A nanobody against SdhE, one substitution at a time

A tyrosine sits in a loop of the FAD assembly factor SdhE, from Gammaproteobacteria, and it is the only aromatic residue in the site we are going to examine. Beside it runs a short strand, and against both lies a designed nanobody. Every structure and every effect on binding described here is computed rather than measured.

Here is the target: MEPDSRTRWRCRRGMLENDWLLGQFLAQGYAQLDQEGRDAFERLLDYPDNVLLDVVMGRQTTVDDGIARLVPAIRAAAQAAPAP

And here is the starting nanobody: EVQLLESGGGEVQPGGSLRLSCAASGFTFSGSIMSWYRQAPGKQREWVSTITDTGKALYAESVKGRFTISRDNAKNTLYLQMSSLRAEDTAVYYCAKLPPGLNVVANDGSDMDYWGQGTLVTVKP

Predicted starting complex, target first:
């Protein structure tokens, strides 16, 4: 299922690192999420920017199982891109 | 007053096993998210494992498959069963409590509100 316009807007946070990570995931991984994965993604977007970044980068560990399952896919989408 | 008291540390041969305990008091243990951390000499404190109030367990990659966190809410006690111990597991092990309302655990332990005094685990030849 493709992300709707609200989800796309929520992924544009004004922090360069998060915008890039979330944008890559929207393009390469989001459509493959089931409903539980989409719900977990919305909960990830509820984190403050620094917590979101730290969780995705592995500096913090979330106890939210659904969010934790997304982290490898978000990092994989970022690694598939040719930059930075 | 919140108190956390670790026990069960000691010397063990490589490949050996130990079970650590953390006796908790002064808070509602069954509703708390609890963690184990460790600090080797000259290194930063690092996250080992967390167990949620519902009993869900999380592990650092370095200990996954070798360590098992558990809790006994009737005894207000947190456990860490360590097996297949290696020299790099030598450290002071700490029990720590996450504040209510948080669901992320910092690798360096900066989010924890209470700590035990630690129990030393030494893996020897």
């Amino acid at each position: 299922m493709e992300p709707d316009s609200r989800t796309r807007w929520r992924c544009r946070r004004g922090m360069l690192e998060n915008d890039w990570l979330l944008g890559q995931f929207l393009a390469q991984g989001y459509a493959q999420l089931d409903q539980e994965g989409r719900d977990a993604f919305e909960r990830l977007l509820d984190y403050p920017d620094n917590v979101l970044l730290d969780v995705v980068m592995g500096r913090q560990t979330t106890v939210d199982d659904g969010i934790a399952r997304l982290v490898p896919a978000i990092r994989a989408a970022a690694q598939a891109a040719p930059a930075p | 007053e919140v108190q956390l008291l670790e026990s069960g540390g000691g010397e063990v041969q490589p490949g050996g096993s130990l079970r650590l305990s953390c006796a908790a008091s002064g808070f509602t243990f069954s509703g708390s998210i609890m963690s184990w951390y460790r600090q080797a000499p000259g290194k930063q404190r690092e996250w080992v494992s967390t167990i949620t109030d519902t009993g869900k367990a999380l592990y650092a990659e370095s200990v996954k498959g070798r360590f098992t966190i558990s809790r006994d809410n009737a005894k207000n006690t947190l456990y860490l069963q360590m097996s297949s111990l290696r020299a790099e597991d030598t450290a002071v092990y700490y029990c720590a409590k996450l504040p209510p309302g948080l669901n992320v655990v910092a690798n360096d332990g900066s989010d924890m509100d209470y700590w035990g005094q630690g129990t030393l685990v030494t893996v020897k030849p």

Numbering runs sequentially along each chain and follows no antibody scheme. At the start, the binder's CDR3 lies along the target's strand, with N103, V105 and N107 pairing backbone to backbone with target V63, T61 and R59, respectively. From CDR2, T52 and L58 rest against target V63, and K56 forms a salt bridge with target D65. Framework W47 leans on target T61. We compare each variant with the working design, meaning the best one so far.

We begin with V104T in CDR3, where the binder's valine nestles among target Y47, V51 and T62. The short version: likely better binding, so we carry it forward. Threonine keeps those neighbours, reaches target V55 and Q60, and hydrogen bonds to Q60, although binder N103 loses a backbone hydrogen bond to target T62. The likely advantage is a polar group that suits the glutamine, on a side chain with nearly the shape of valine.

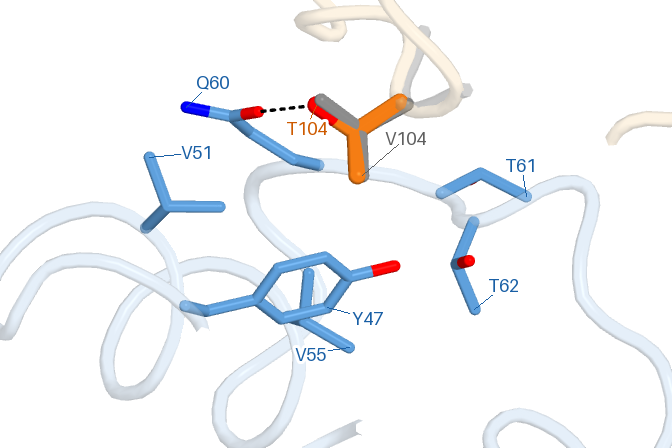
V104T is shown with the old side chain in gray, the new one in orange, and target Y47, V51, V55, Q60, T61 and T62 in blue. Here and below, any dashes link polar atoms that lie close in one sampled model; the text goes by what most predictions agree on, which may be fewer bonds.

Next door is N103Y. Besides its backbone pairing, the binder's asparagine hydrogen bonds to target Y47 and lies against Y47 and V63. The modeled complex suggests that this substitution greatly loosens binding compared with the working design. The tyrosine cannot be placed reliably, so we have no new contacts to read. Its ring may simply be too large here.

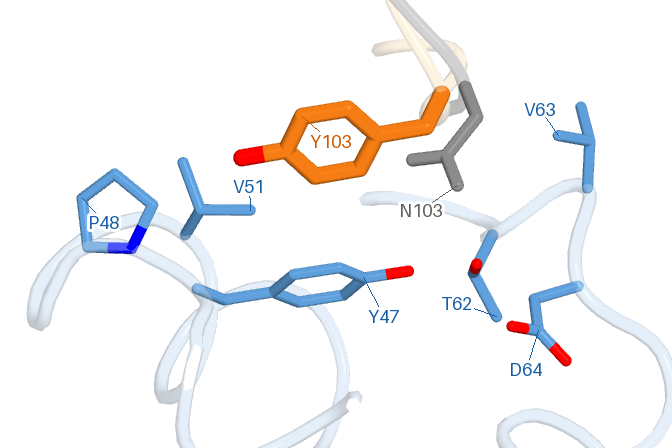
N103Y is shown with target Y47, P48, V51, T62, V63 and D64.

Further along CDR3, A106S changes an alanine that rests on target Q60. This variant is expected to surpass the working design in binding, and we keep it alongside V104T. Serine rests on the same glutamine, so the contacts don't explain the gain. Perhaps a small polar side chain is more comfortable beside an amide.

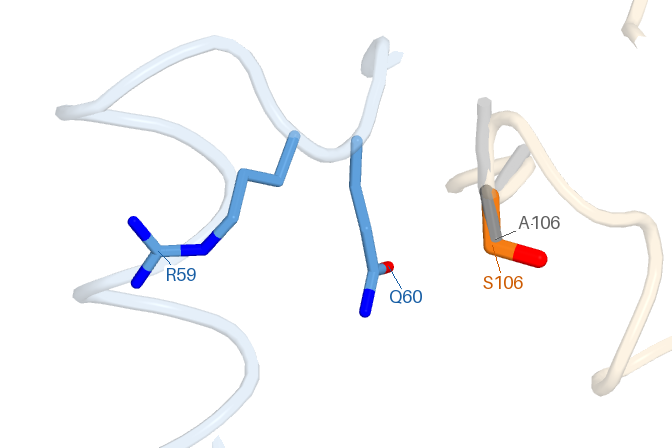
A106S is shown with target R59 and Q60.

Now take V105A, at a binder valine whose contact with target T61 is a hydrogen bond between backbones. Next to the working design, this variant is predicted to bind far worse. Alanine still makes that bond. Valine, branched at its beta carbon, favors an extended backbone, so it may be holding the loop in shape for pairing.

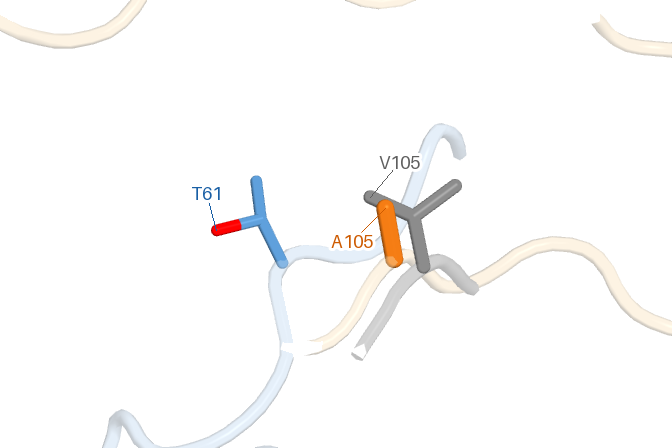
V105A is shown with target T61.

D111N changes a CDR3 aspartate that only grazes target Q60. With it applied, predicted binding is enhanced, and the substitution joins the working design. Asparagine grazes Q60 just as lightly, while binder K56 gains a hydrogen bond to the backbone of target V63. Removing the charge may help the loops settle, though that link is indirect.

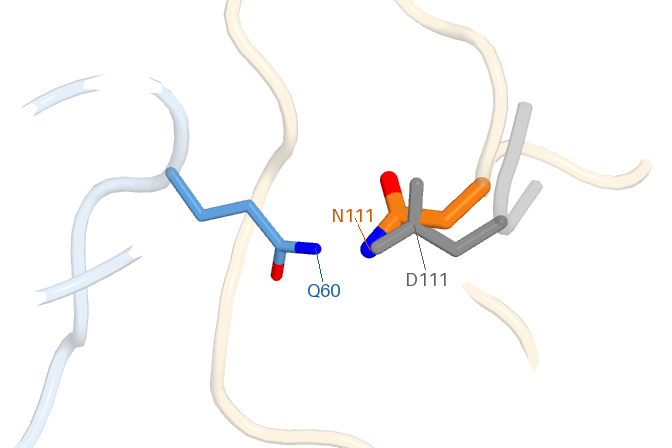
D111N is shown with target Q60.

T104R replaces the binder threonine that now sits among target Y47, V55, Q60 and T62 and hydrogen bonds to Q60. Here the model would expect sharply diminished binding, so threonine stays. Arginine keeps the bond to Q60 and touches target V51 in place of V55. Binder N103 regains its backbone bond to target T62 but stops resting against V63. A long, charged side chain probably fits this partly hydrophobic hollow poorly and disturbs its neighbour.

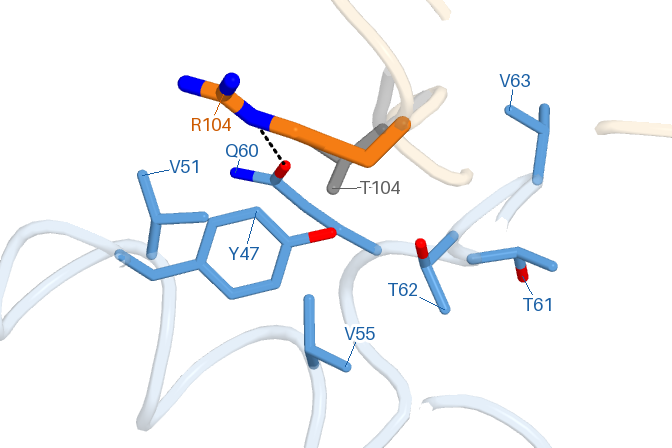
T104R is shown with target Y47, V51, V55 and Q60 through V63.

With N103F, we return to the binder asparagine that hydrogen bonds to target Y47 and touches V63. In short, the prediction is much worse binding. Phenylalanine retains the backbone pairing and the contact with V63, but loses Y47 altogether. Its ring cannot replace the amide's hydrogen bond, and as with tyrosine, bulk may add to the cost.

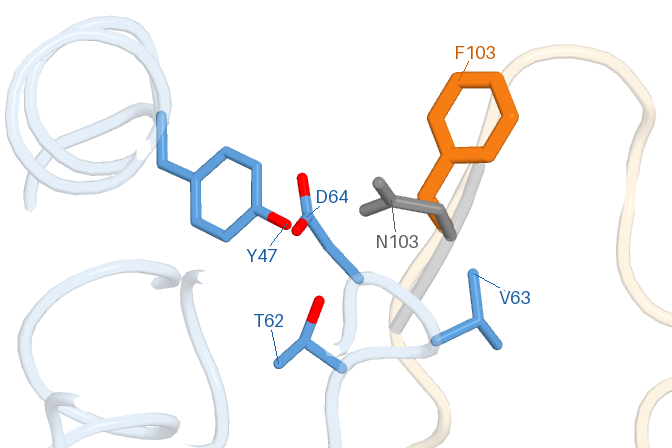
N103F is shown with target Y47, T62, V63 and D64.

V105I adds a carbon to the binder valine paired with target T61. The modeled complex suggests essentially no change in binding, and the working design keeps valine. The backbone bond persists. Isoleucine is also hydrophobic and beta-branched, which fits the idea that this position supports the loop's shape.

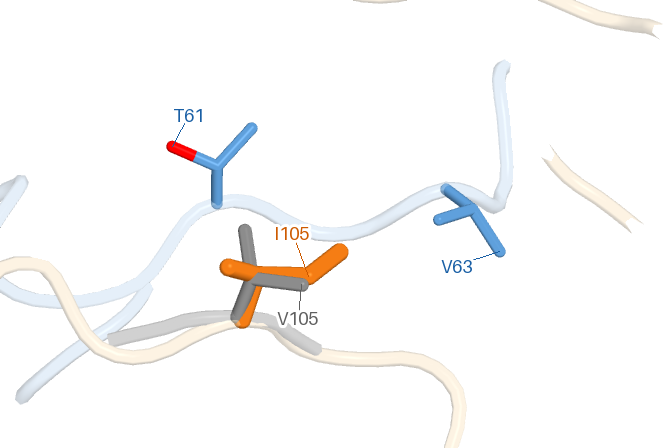
V105I is shown with target T61 and V63.

S106H puts a ring where the binder's serine meets target Q60. This variant is expected to fall well short of the working design in binding. Histidine still meets Q60, but binder T104 loses touch with target V55. The larger side chain may be nudging the loop out of its seat.

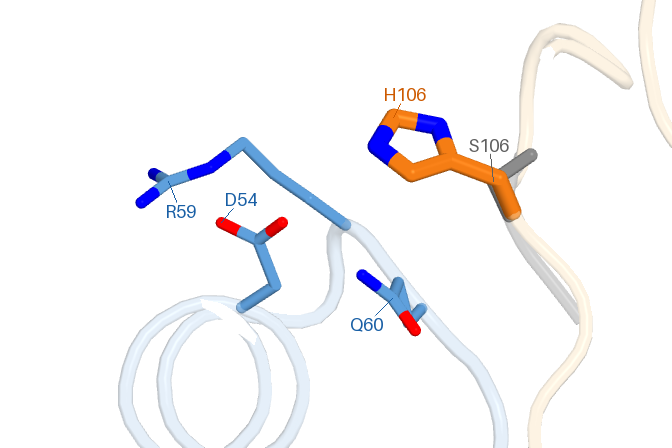
S106H is shown with target D54, R59 and Q60.

N111S shortens the binder asparagine that brushes target Q60. Next to the working design, the variant is computed to bind worse. Serine has no lasting contact with the target. Being neutral is apparently not enough here, and the reach of the amide may matter too, though so faint a contact is thin evidence.

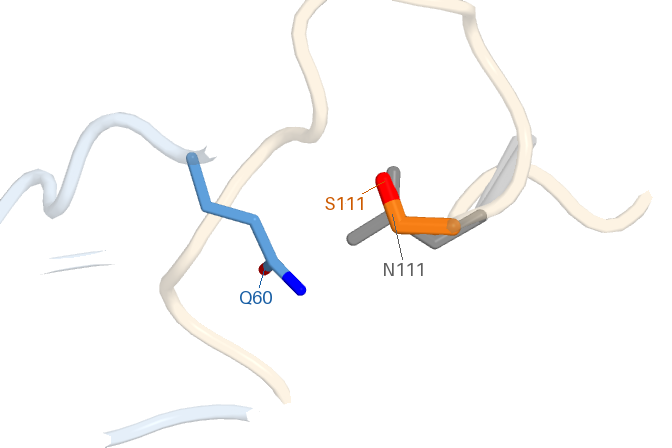
N111S is shown with target Q60.

Now consider V105N, which puts an amide in place of the binder valine opposite target T61. With this applied, modeled binding is greatly reduced. The backbone pairing survives, but binder K56 loses its bond to target V63, and binder T104 parts from target V55. Asparagine is polar and lacks beta branching, so the loop plausibly sits less well.

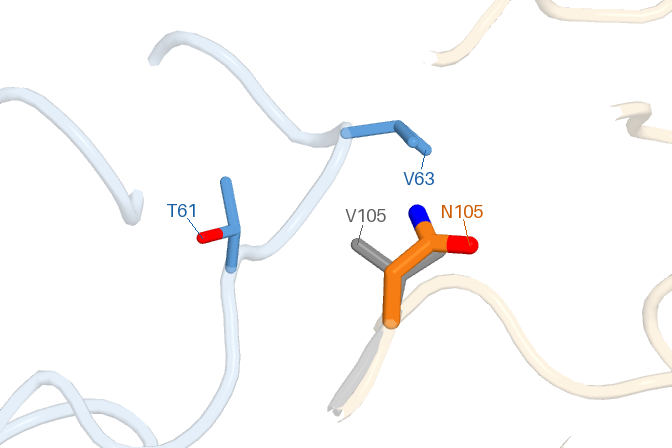
V105N is shown with target T61 and V63.

N103G removes the binder side chain that lies against target Y47 and V63. The model would expect diminished binding, though the drop is smaller than with the aromatic rings. Only the backbone bond to V63 remains. This suggests that the asparagine's contacts are worth having, and that an ill-fitting ring costs more than an empty space.

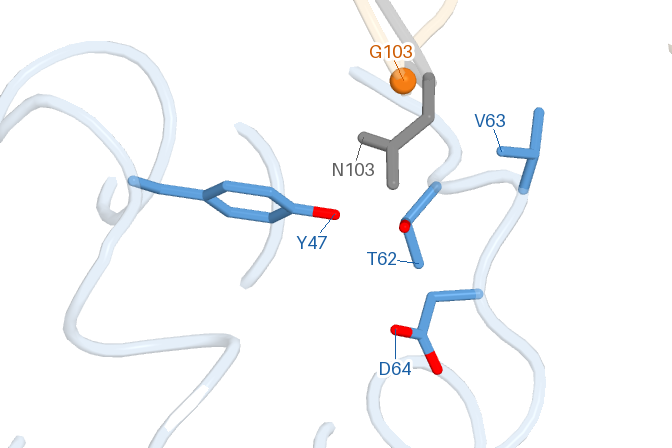
N103G is shown with target Y47, T62, V63 and D64.

V105R brings a long, charged side chain to the binder position that pairs with the backbone of target T61. The short version of the prediction: far worse binding. Arginine keeps the pairing, and even lies against T61 and adds a hydrogen bond to it, while binder T104 also reaches T61. But binder W47 loses target T61, binder S106 loses target Q60, and binder N107 loses its bond to the backbone of target G58. The local gains seem to come at the expense of the wider interface.

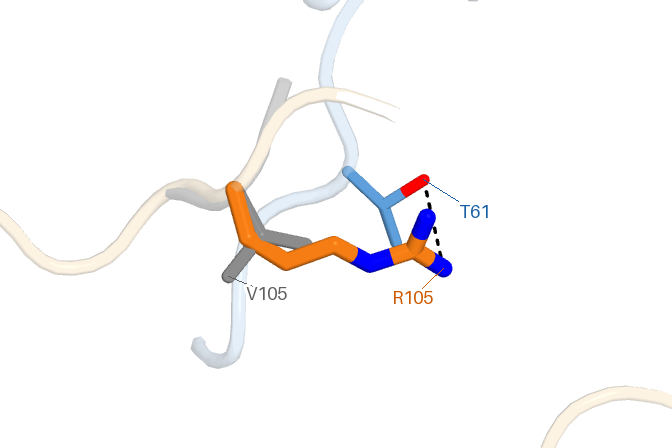
V105R is shown with target T61.

S106Y exchanges the binder serine resting on target Q60 for a tyrosine. The modeled complex suggests much looser binding than in the working design. Tyrosine stays against Q60 and hydrogen bonds to both it and target D54. Meanwhile, binder K56 loses its bond to target V63, binder N103 no longer nestles against that valine, and binder T104 leaves target V55. As with histidine, making room for a ring probably shifts the loop.

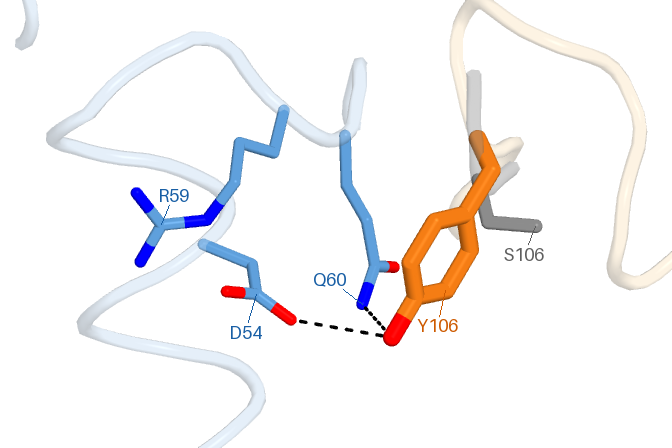
S106Y is shown with target D54, R59 and Q60.

N103R lengthens the binder residue that bonds to target Y47 and lies against V63. This variant is expected to fall short of the working design in binding. Arginine holds on to V63, backbone bond included, but loses Y47. Its flexibility may explain why it costs less than the rings do.

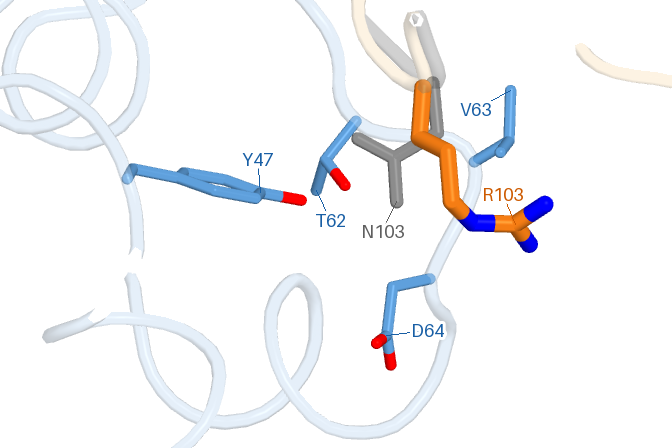
N103R is shown with target Y47, T62, V63 and D64.

Over in CDR1, I33P changes an isoleucine with no consistent target contact. Next to the working design, this variant is predicted to bind far worse. Proline makes no consistent contact either, yet binder N103 loses its hydrogen bond to target Y47, and binder T104 loses target V55. Proline restricts the backbone and lacks an amide hydrogen, so it may distort the structure supporting CDR3.

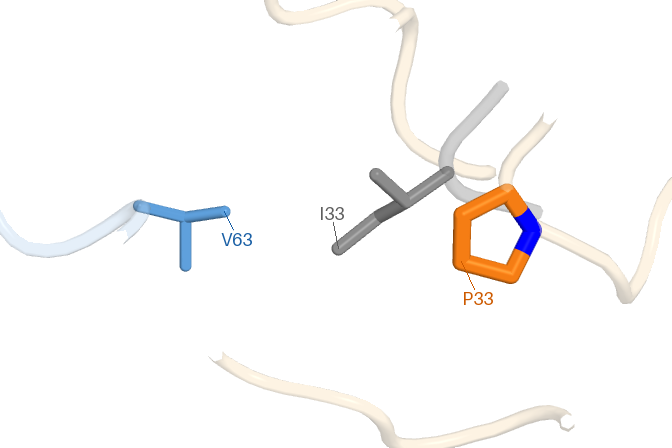
I33P is shown with target V63.

In CDR2, L58I moves the branch point of a leucine that leans on target V63. With it applied, predicted binding is about maintained, and leucine stays. Isoleucine leans on the same valine, so either hydrophobic shape appears to serve.

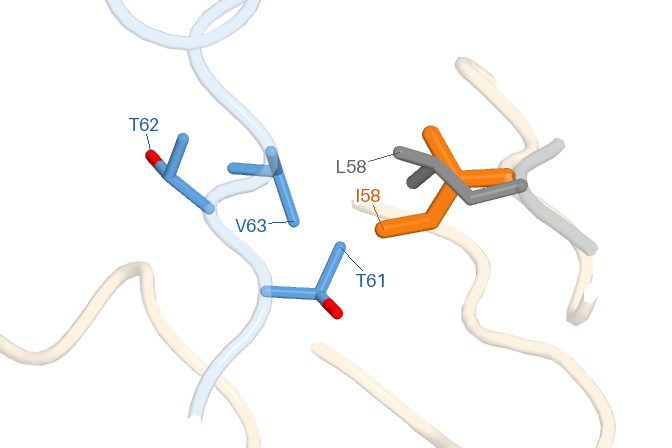
L58I is shown with target T61, T62 and V63.

The best design in the series therefore carries V104T, A106S and D111N. It is predicted to bind far better than the start, with moderate confidence in the modeled interface.

Here is its sequence: EVQLLESGGGEVQPGGSLRLSCAASGFTFSGSIMSWYRQAPGKQREWVSTITDTGKALYAESVKGRFTISRDNAKNTLYLQMSSLRAEDTAVYYCAKLPPGLNTVSNDGSNMDYWGQGTLVTVKP

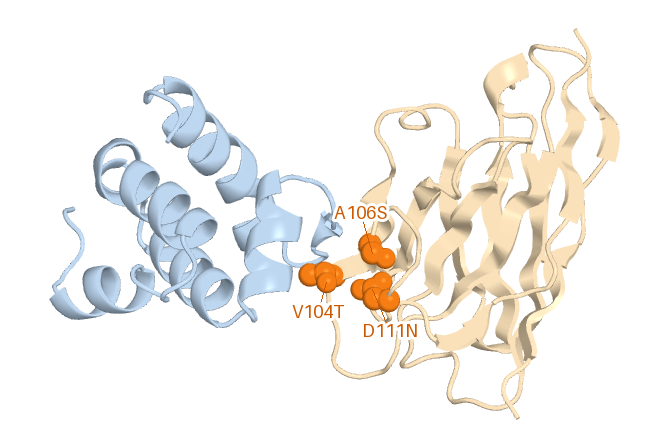
The whole final complex is shown with the target in pale blue, the binder in pale orange, and the side chains that differ from the start as orange spheres.

So what does this target want from a binder? The predictions favor a CDR3 that pairs its backbone with target R59, T61 and V63, using side chains of modest size. On the binder, that means asparagine at 103 to hydrogen bond with target Y47, and threonine at 104 to fill the adjacent hollow and bond with target Q60. It means a beta-branched hydrophobic residue at 105, either valine or isoleucine, a small serine at 106, and asparagine in preference to aspartate or serine at 111. Around that core, the favored design keeps binder N107 bonded to target G58, binder W47 on target T61, binder T52 and a leucine or isoleucine at 58 against target V63, and binder K56 paired with target D65.

The predictions disfavor aromatic rings at binder positions 103 and 106, arginine anywhere from 103 to 105, glycine at 103, alanine or asparagine at 105, and proline at 33. Above all, they favor preserving the fit of the whole loop over adding hydrogen bonds with a bulky side chain.